The target was the medium/long-chain acyl-CoA thioesterase YigI from Methylobacterium: MTASFDPAEAGWQTVALSEFMDLIGPVWQRHTDESTHYGLLVAEKHRNRNGVAHGGVMATLLDMALGRTSSEAQGGRKQATINLDVQFLAPVQVGEFLVAECRVVRATRSIMFMHGTLRVGERVCAVAQGTWKILGA

The starting design was an 80-residue minibinder: MEYDEELLEKNPEAKEAVDLILKGVKEGKSDKDILKAAKEFFKDSDPIKINKVKAAYYMLEADGDFDADDIIAVIIESFR

Backbone model:
């Protein structure tokens, strides 16, 4: 096995998230001027029966990334998913590094309307839209 | 707050709901009472068409920390 991509060498760091996300993980993060990007190196445990990354894994990565982006935009306040719509656009193979990039489309005082993408390089593999509630104290 | 009037003109159910909410605001009703009225307004609506509104309103109610702008924005973005 030759690892053609090493996230650590490319400036990514692992991030501790939750016990559930650790089952999917390791998840990587990289901070940019605009947002935090999240990455997942797709492994054998992520395969569906067709041999590609399971759609549920991709949706899980998106839900986590969108939620954390919404929280970050609101000063680190806790959040909860209201809805998540995902369109799967291309398969993702074992060995590929899947990157989530998310942004705030619109916000009210406590609701975040979010958009996210999953990419392998320039290939858009999924897009997502959804809403998150910023939880009160 | 400015709302997308073109969207509302094209979506009578959304417009009626927003008007109901704004009326409650003008009458000085609490945010919780306004949410209750909005939930009642959509009670018999086609659930497939308004399921995102219902989901958001349940979360607003469960959390308890919201205002009328949240209630309206849910409608606007769900009908967009």
């Amino acid at each position: 096995m030759t690892a053609s991509f090493d996230p650590a060498e490319a400036g990514w760091q692992t991030v501790a998230l939750s016990e559930f996300m650790d089952l999917i993980g390791p998840v990587w993060q990289r901070h940019t001027d605009e947002s935090t990007h999240y990455g997942l190196l797709v492994a054998e445990k992520h395969r569906n029966r067709n041999g590609v990354a399971h759609g549920g894994v991709m949706a899980t990565l998106l839900d986590m990334a969108l939620g954390r982006t919404s929280s970050e935009a609101q000063g680190g306040r806790k959040q909860a998913t209201i809805n998540l719509d995902v369109q799967f656009l291309a398969p993702v193979q074992v060995g590929e590094f899947l990157v989530a990039e998310c942004r705030v489309v619109r916000a009210t005082r406590s609701i975040m309307f979010m958009h996210g993408t999953l990419r392998v390089g320039e290939r858009v593999c999924a897009v997502a839209q959804g809403t998150w509630k910023i939880l009160g104290a | 707050m400015e709302y997308d009037e073109e969207l509302l003109e094209k979506n009578p159910e959304a417009k009626e709901a927003v008007d109901l909410i704004l009326k409650g605001v003008k009458e000085g009703k609490s945010d919780k009472d306004i949410l209750k009225a909005a939930k009642e307004f959509f009670k018999d609506s086609d659930p497939i068409k308004i399921n995102k509104v219902k989901a958001a309103y349940y979360m607003l109610e469960a959390d308890g920390d919201f205002d009328a702008d949240d209630i309206i924005a849910v409608i606007i973005e769900s009908f967009r």

The site was a stretch of target sheet exposing Ile82, Ile111 and Phe113, bordered by the basic Arg77, Arg106 and Lys133 and by a loop of Thr108, Arg109 and Ser110. The binder covered it with helices 4 and 5 and the acidic loop between them. All structures and binding outcomes here were predicted by a computer model, and none was measured.

## Step 1: K52H, D63Q, D70L, A73Y

Four interface residues changed together. Binder Lys52 and Asp63 had formed salt bridges with target Asp85 and Lys133, respectively. Binder Asp70 had hydrogen-bonded to target Thr108 and Ser110, and Ala73 had rested on target Phe113.

The variant's predicted grip was far looser than the starting design's, and it could not be placed reliably. Lost polar contacts or crowding by the tyrosine could each have contributed.

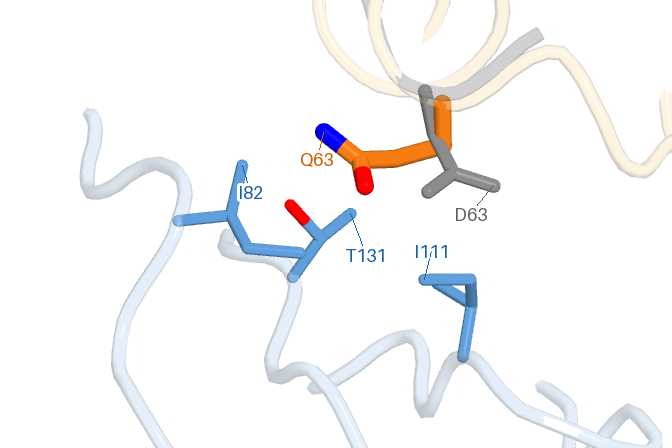
D63Q near target Ile82, Ile111 and Thr131, with the old binder overlaid on the new pose (old side chain gray, new orange, target blue). The close-ups each come from a single predicted structure, whose polar contacts are dashed; the description keeps to bonds found in a majority of the models.

## Step 2: D70N

Binder Asp70, on helix 5, had hydrogen-bonded to target Thr108 and to both the side chain and backbone of Ser110. Predicted binding by the asparagine variant trailed far behind the start, with no dependable pose. Asparagine keeps the size but loses the charge and swaps an acceptor for a donor, so this loop probably needed the carboxylate.

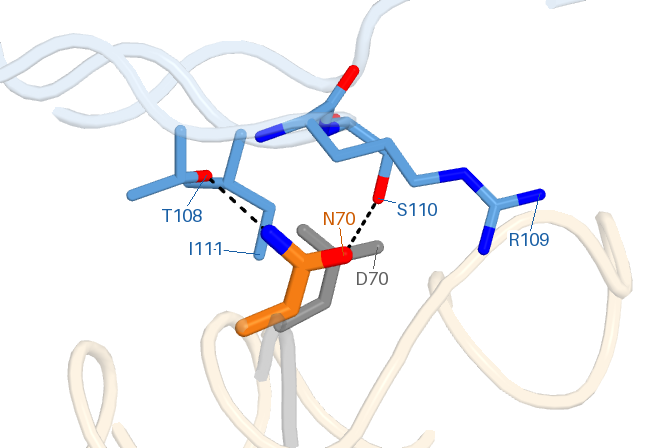
D70N beside target Thr108, Arg109, Ser110 and Ile111.

## Step 3: D70Y

Tyrosine replaced the same aspartate, which had also leaned on target Ile111. In the modelled complex, this variant bound far less favorably than the start, and its placement was uncertain. A bulky ring presumably could not reproduce the compact hydrogen-bond network.

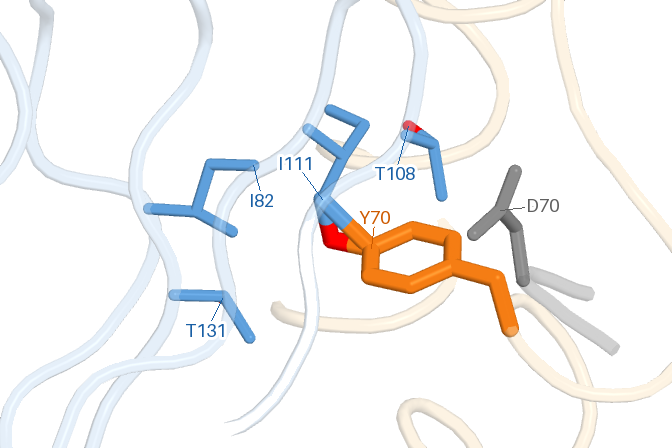
D70Y near target Ile82, Thr108, Ile111 and Thr131, with the old binder overlaid.

## Step 4: L60M

Binder Leu60, on helix 4, had packed against target Ile111 and Lys133. With the start as the baseline, L60M raised predicted affinity, and this variant became the current lead. Met60 kept only the Ile111 contact, so the gain may have reflected an easier fit for a flexible, unbranched side chain.

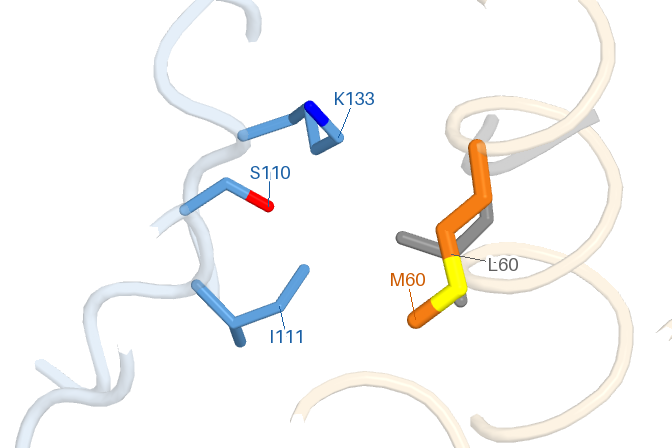
L60M beside target Ser110, Ile111 and Lys133.

## Step 5: D4E, E16Q, D69E

Binder Asp4 and Glu16, on helices 1 and 2, had made no lasting target contact, while Asp69 on helix 5 had grazed target Thr108. With these edits introduced, binding was expected to stay about the same, and they were not kept. The replacements remained just as peripheral, although binder Phe66 regained a backbone hydrogen bond to target Arg109.

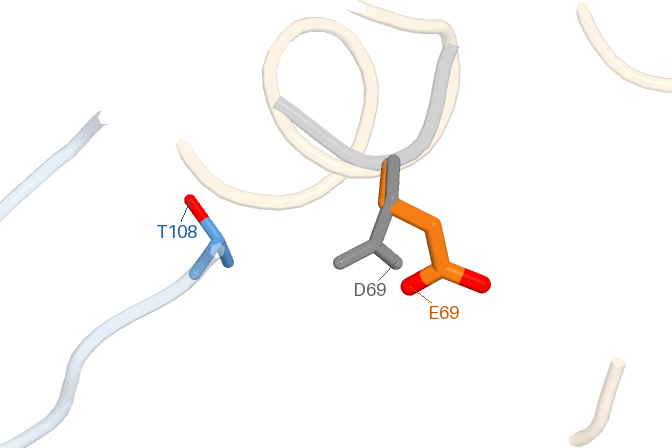
D69E beside target Thr108.

## Step 6: M59I, D65I, E77K

Binder Met59 had lain against target Ala80, Ile82 and Lys133. In the binder's loop, Asp65 had paired with target Arg77 and Arg109, and on helix 5 Glu77 had paired with target Arg106.

As a result of these edits, much predicted affinity was lost, along with any clear pose. Removing both acids and putting a lysine opposite an arginine likely suited this basic rim poorly, though the branched Ile59 may also have mattered.

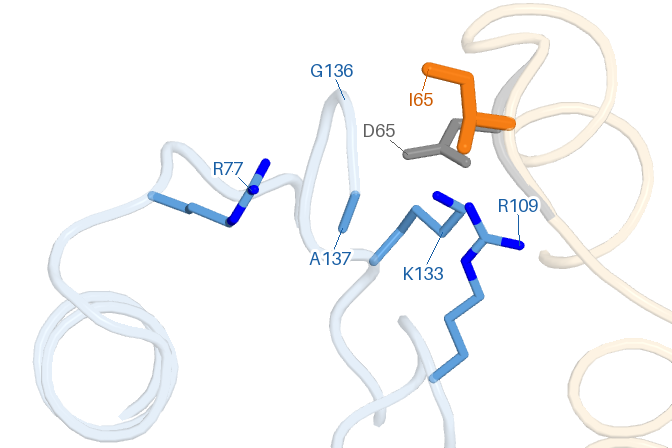
D65I among target Arg77, Arg109, Lys133 and Gly136.

## Step 7: A56T, D65P, A73I, R80G

Binder Ala56 and Ala73 had touched target Ile82 and Phe113, respectively. Binder Asp65 had held its arginine partners, and the terminal Arg80 had sat near the like charge of target Arg106. The variant's computed grip was much looser than the current lead's.

Thr56 now also reached target Ile111, and Ile73 reached target Arg106 and Thr108. However, Pro65 made no salt bridges, binder Asp70 lost its bonds to target Ser110, and binder Met59 left target Ala80. The added packing apparently could not repay those losses.

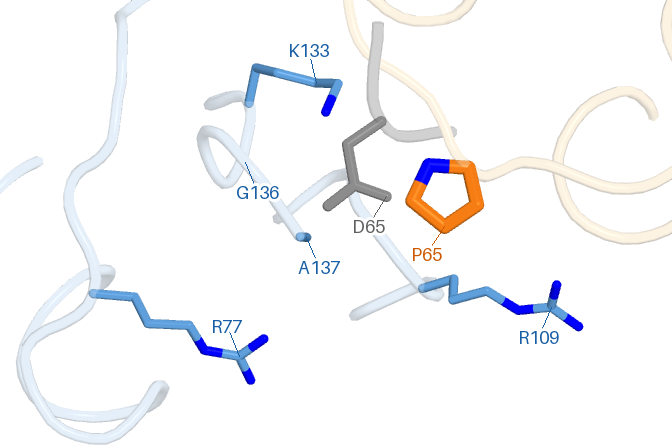
D65P among target Arg77, Arg109, Lys133 and Ala137.

## Step 8: K52L, D63I, D65W

Hydrophobic residues replaced binder Lys52, Asp63 and Asp65, which between them had made salt bridges to target Asp85, Lys133, Arg77 and Arg109. Modelled binding fell far short of the current lead's, and no trustworthy pose emerged. The edits probably left those target charges without partners.

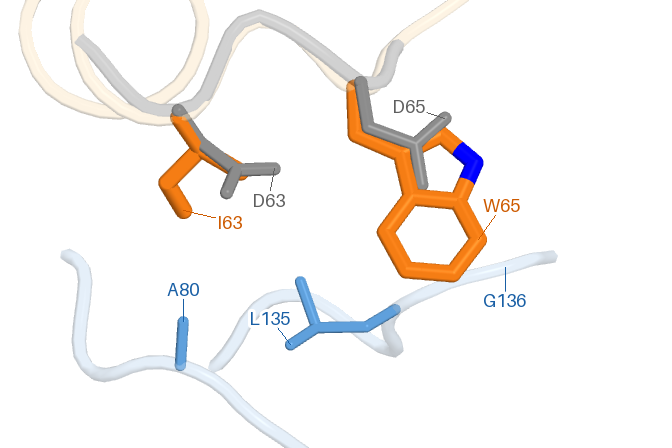
D65W and D63I near target Ala80, Leu135 and Gly136, with the old binder overlaid.

## Step 9: M1S, Y57F, Y58A

Neither the binder's terminal Met1 nor its helix 4 residues Tyr57 and Tyr58 had touched the target consistently. In the computed complex, the variant bound more favorably than the current lead and replaced it, carrying L60M along.

The new residues made no steady contact either, so contacts did not explain the gain. A change in how helix 4 sat within the binder was possible, but no single edit could be credited.

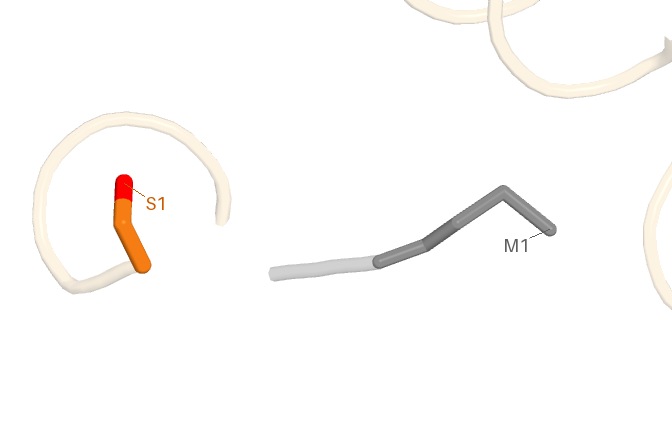
M1S with the old binder overlaid and no target residue close enough to draw.

## Step 10: D63E, F66I, D70P

Binder Asp63 had engaged target Lys133, Leu135 and the Gly136 backbone. Binder Phe66 had brushed target Arg109, Ser110 and Lys133, while Asp70 had bonded to target Thr108 and Ser110.

Relative to the current lead, the edits sharply lowered predicted affinity and left the pose unresolved. Losing the Asp70 carboxylate might have been enough, given steps 2 and 3, so little could be learned about the other edits.

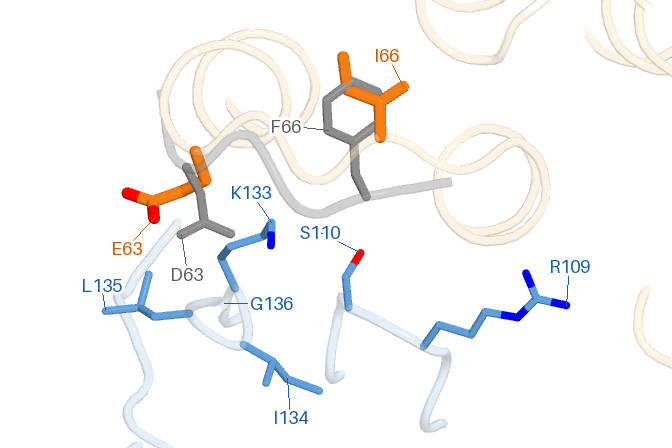
D63E and F66I near target Arg109, Ser110, Lys133, Leu135 and Gly136.

## Step 11: D69E

Binder Asp69, in glancing contact with target Thr108, was now lengthened on its own. With this edit in place, binding was predicted to remain about level, and the current lead stood. Glu69 still only skimmed Thr108, and binder Asp63 stopped packing against target Lys133. This edge position seemed to accept either acid.

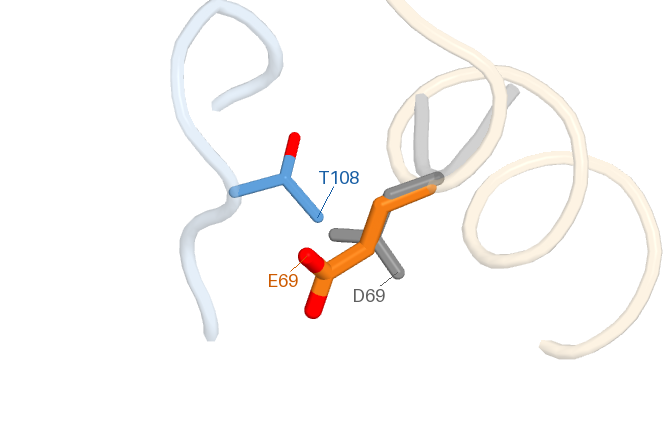
D69E next to target Thr108.

## Step 12: M59Q, D69N, V74W

Binder Met59 had covered target Ala80, Ile82 and Lys133, Asp69 had grazed target Thr108, and Val74 on helix 5 had met target Ile111. The edits cost a great deal of computed affinity, and the binder found no convincing position. A polar glutamine and an oversized tryptophan could each have spoiled the hydrophobic packing.

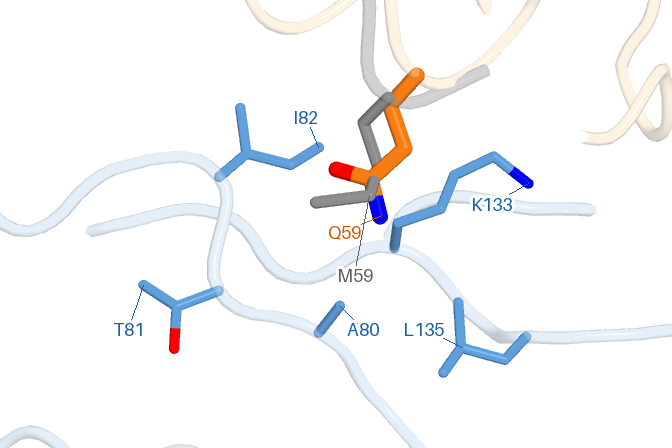
M59Q beside target Ala80, Thr81, Ile82 and Lys133.

## Step 13: L7V, E9S, E61K, D69E

Binder Leu7 and Glu9 on helix 1, and Glu61 on helix 4, had lacked stable target contacts, while Asp69 had just reached target Thr108. The variant's predicted grip was tighter than before, and all four edits passed into the current lead.

Glu69 now packed against Thr108, and binder Asp70 added packing against target Ser110. Since D69E alone had been neutral, the gain probably depended on the other edits, with or without its help.

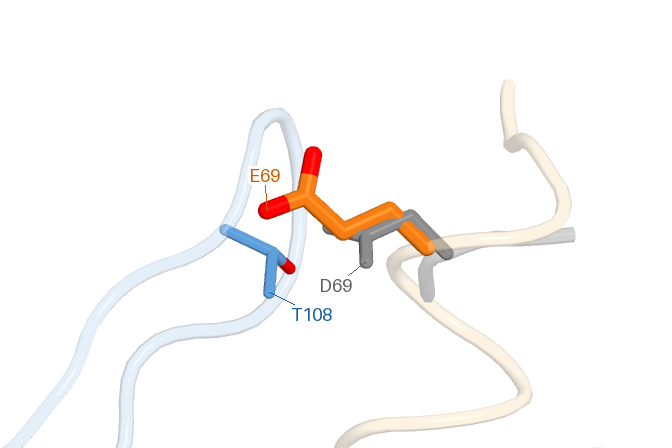
D69E shown with target Thr108.

## Step 14: Y3R, F66Y, E69R, D70E

Binder Tyr3 had lightly touched target Arg106. Binder Phe66 had made a backbone hydrogen bond to target Arg109, Glu69 had rested on target Thr108, and Asp70 had held the same loop. Predicted binding lagged far behind the current lead's.

Glu70 kept hydrogen bonds to target Thr108 and Ser110, added others to the loop-region backbone, and formed a salt bridge with Arg109. But neither new arginine engaged the target, and Tyr66 only brushed Arg109. Binder Asp65 also lost target Arg77, and Val74 lost target Ile111. The longer acid may have shifted the binder, though the other edits could equally have been responsible.

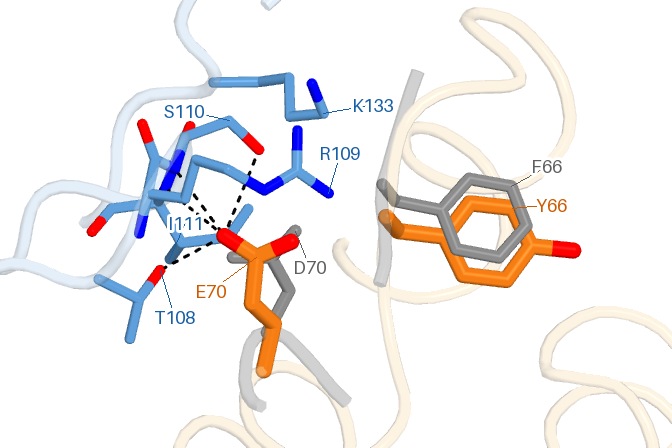
D70E and F66Y near target Thr108, Arg109, Ser110, Ile111 and Lys133.

## Step 15: D4E, F66Q, A73E

In the current lead, binder Asp4 had a salt bridge to target Arg106, Phe66 its backbone bond to target Arg109, and Ala73 its contact with target Phe113. In the modelled complex, the variant bound much less favorably and had no well-defined pose. Pressing a carboxylate against Phe113 was a plausible cause, as was removing the binder loop's aromatic ring.

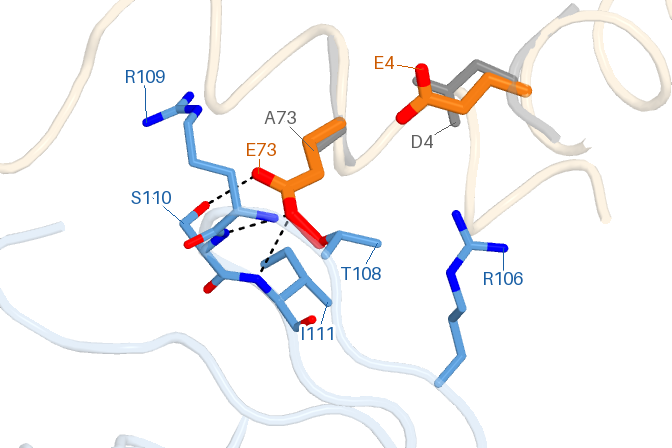
A73E and D4E near target Arg106, Thr108, Arg109 and Ile111, with the old binder overlaid.

## Step 16: D70Y

Tyrosine again replaced binder Asp70, which had bonded to target Thr108 and Ser110 and packed against Ser110 and Ile111. Against the current lead, the edit greatly lowered predicted affinity, leaving no reliable pose. The gains elsewhere had apparently not made the aspartate dispensable.

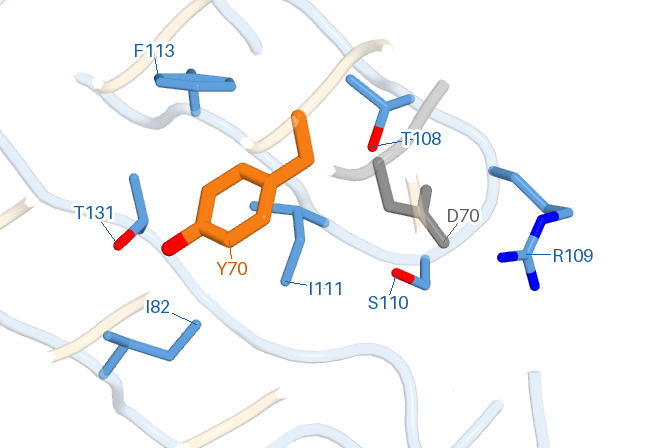
D70Y among target Thr108, Arg109, Ser110, Ile111 and Phe113.

## The final design and what the target favored

The best design came from step 13 and carried M1S, L7V, E9S, Y57F, Y58A, L60M, E61K and D69E. It was predicted to bind far better than the start, with a confidently modelled interface.

Its sequence was: SEYDEEVLSKNPEAKEAVDLILKGVKEGKSDKDILKAAKEFFKDSDPIKINKVKAAFAMMKADGDFDAEDIIAVIIESFR

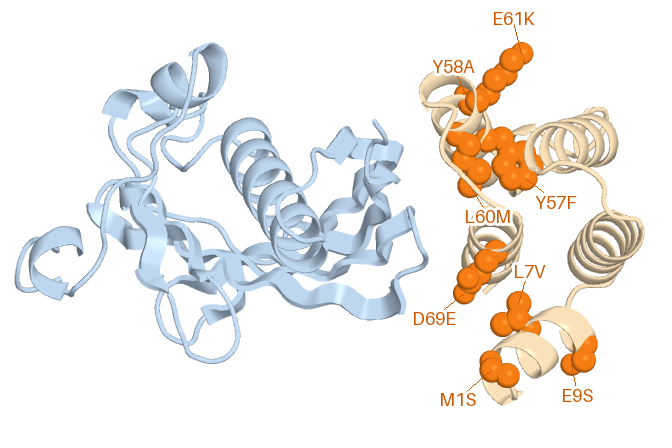
The final complex, with the target pale blue, the binder pale orange and side chains that differ from the start as orange spheres.

The predictions favored a hydrophobic center ringed by mostly acidic side chains. The clearest preference was for aspartate at binder position 70, facing target Thr108 and Ser110. Binder Asp4, Asp63, Asp65, Asp67 and Glu77 met the target's basic rim, and binder Lys52 met target Asp85, although none of these was tested alone.

Over the target's sheet, the favored binder had flexible methionines at 59 and 60 and small nonpolar residues at 56, 73 and 74, with only Met60 supported by a single edit. Grouped edits largely outside the interface also improved predicted binding, for unclear reasons. The predictions argued most directly against replacing binder Asp70, even with asparagine, and more tentatively against stripping charges from the rim or forcing bulky or polar side chains into the center.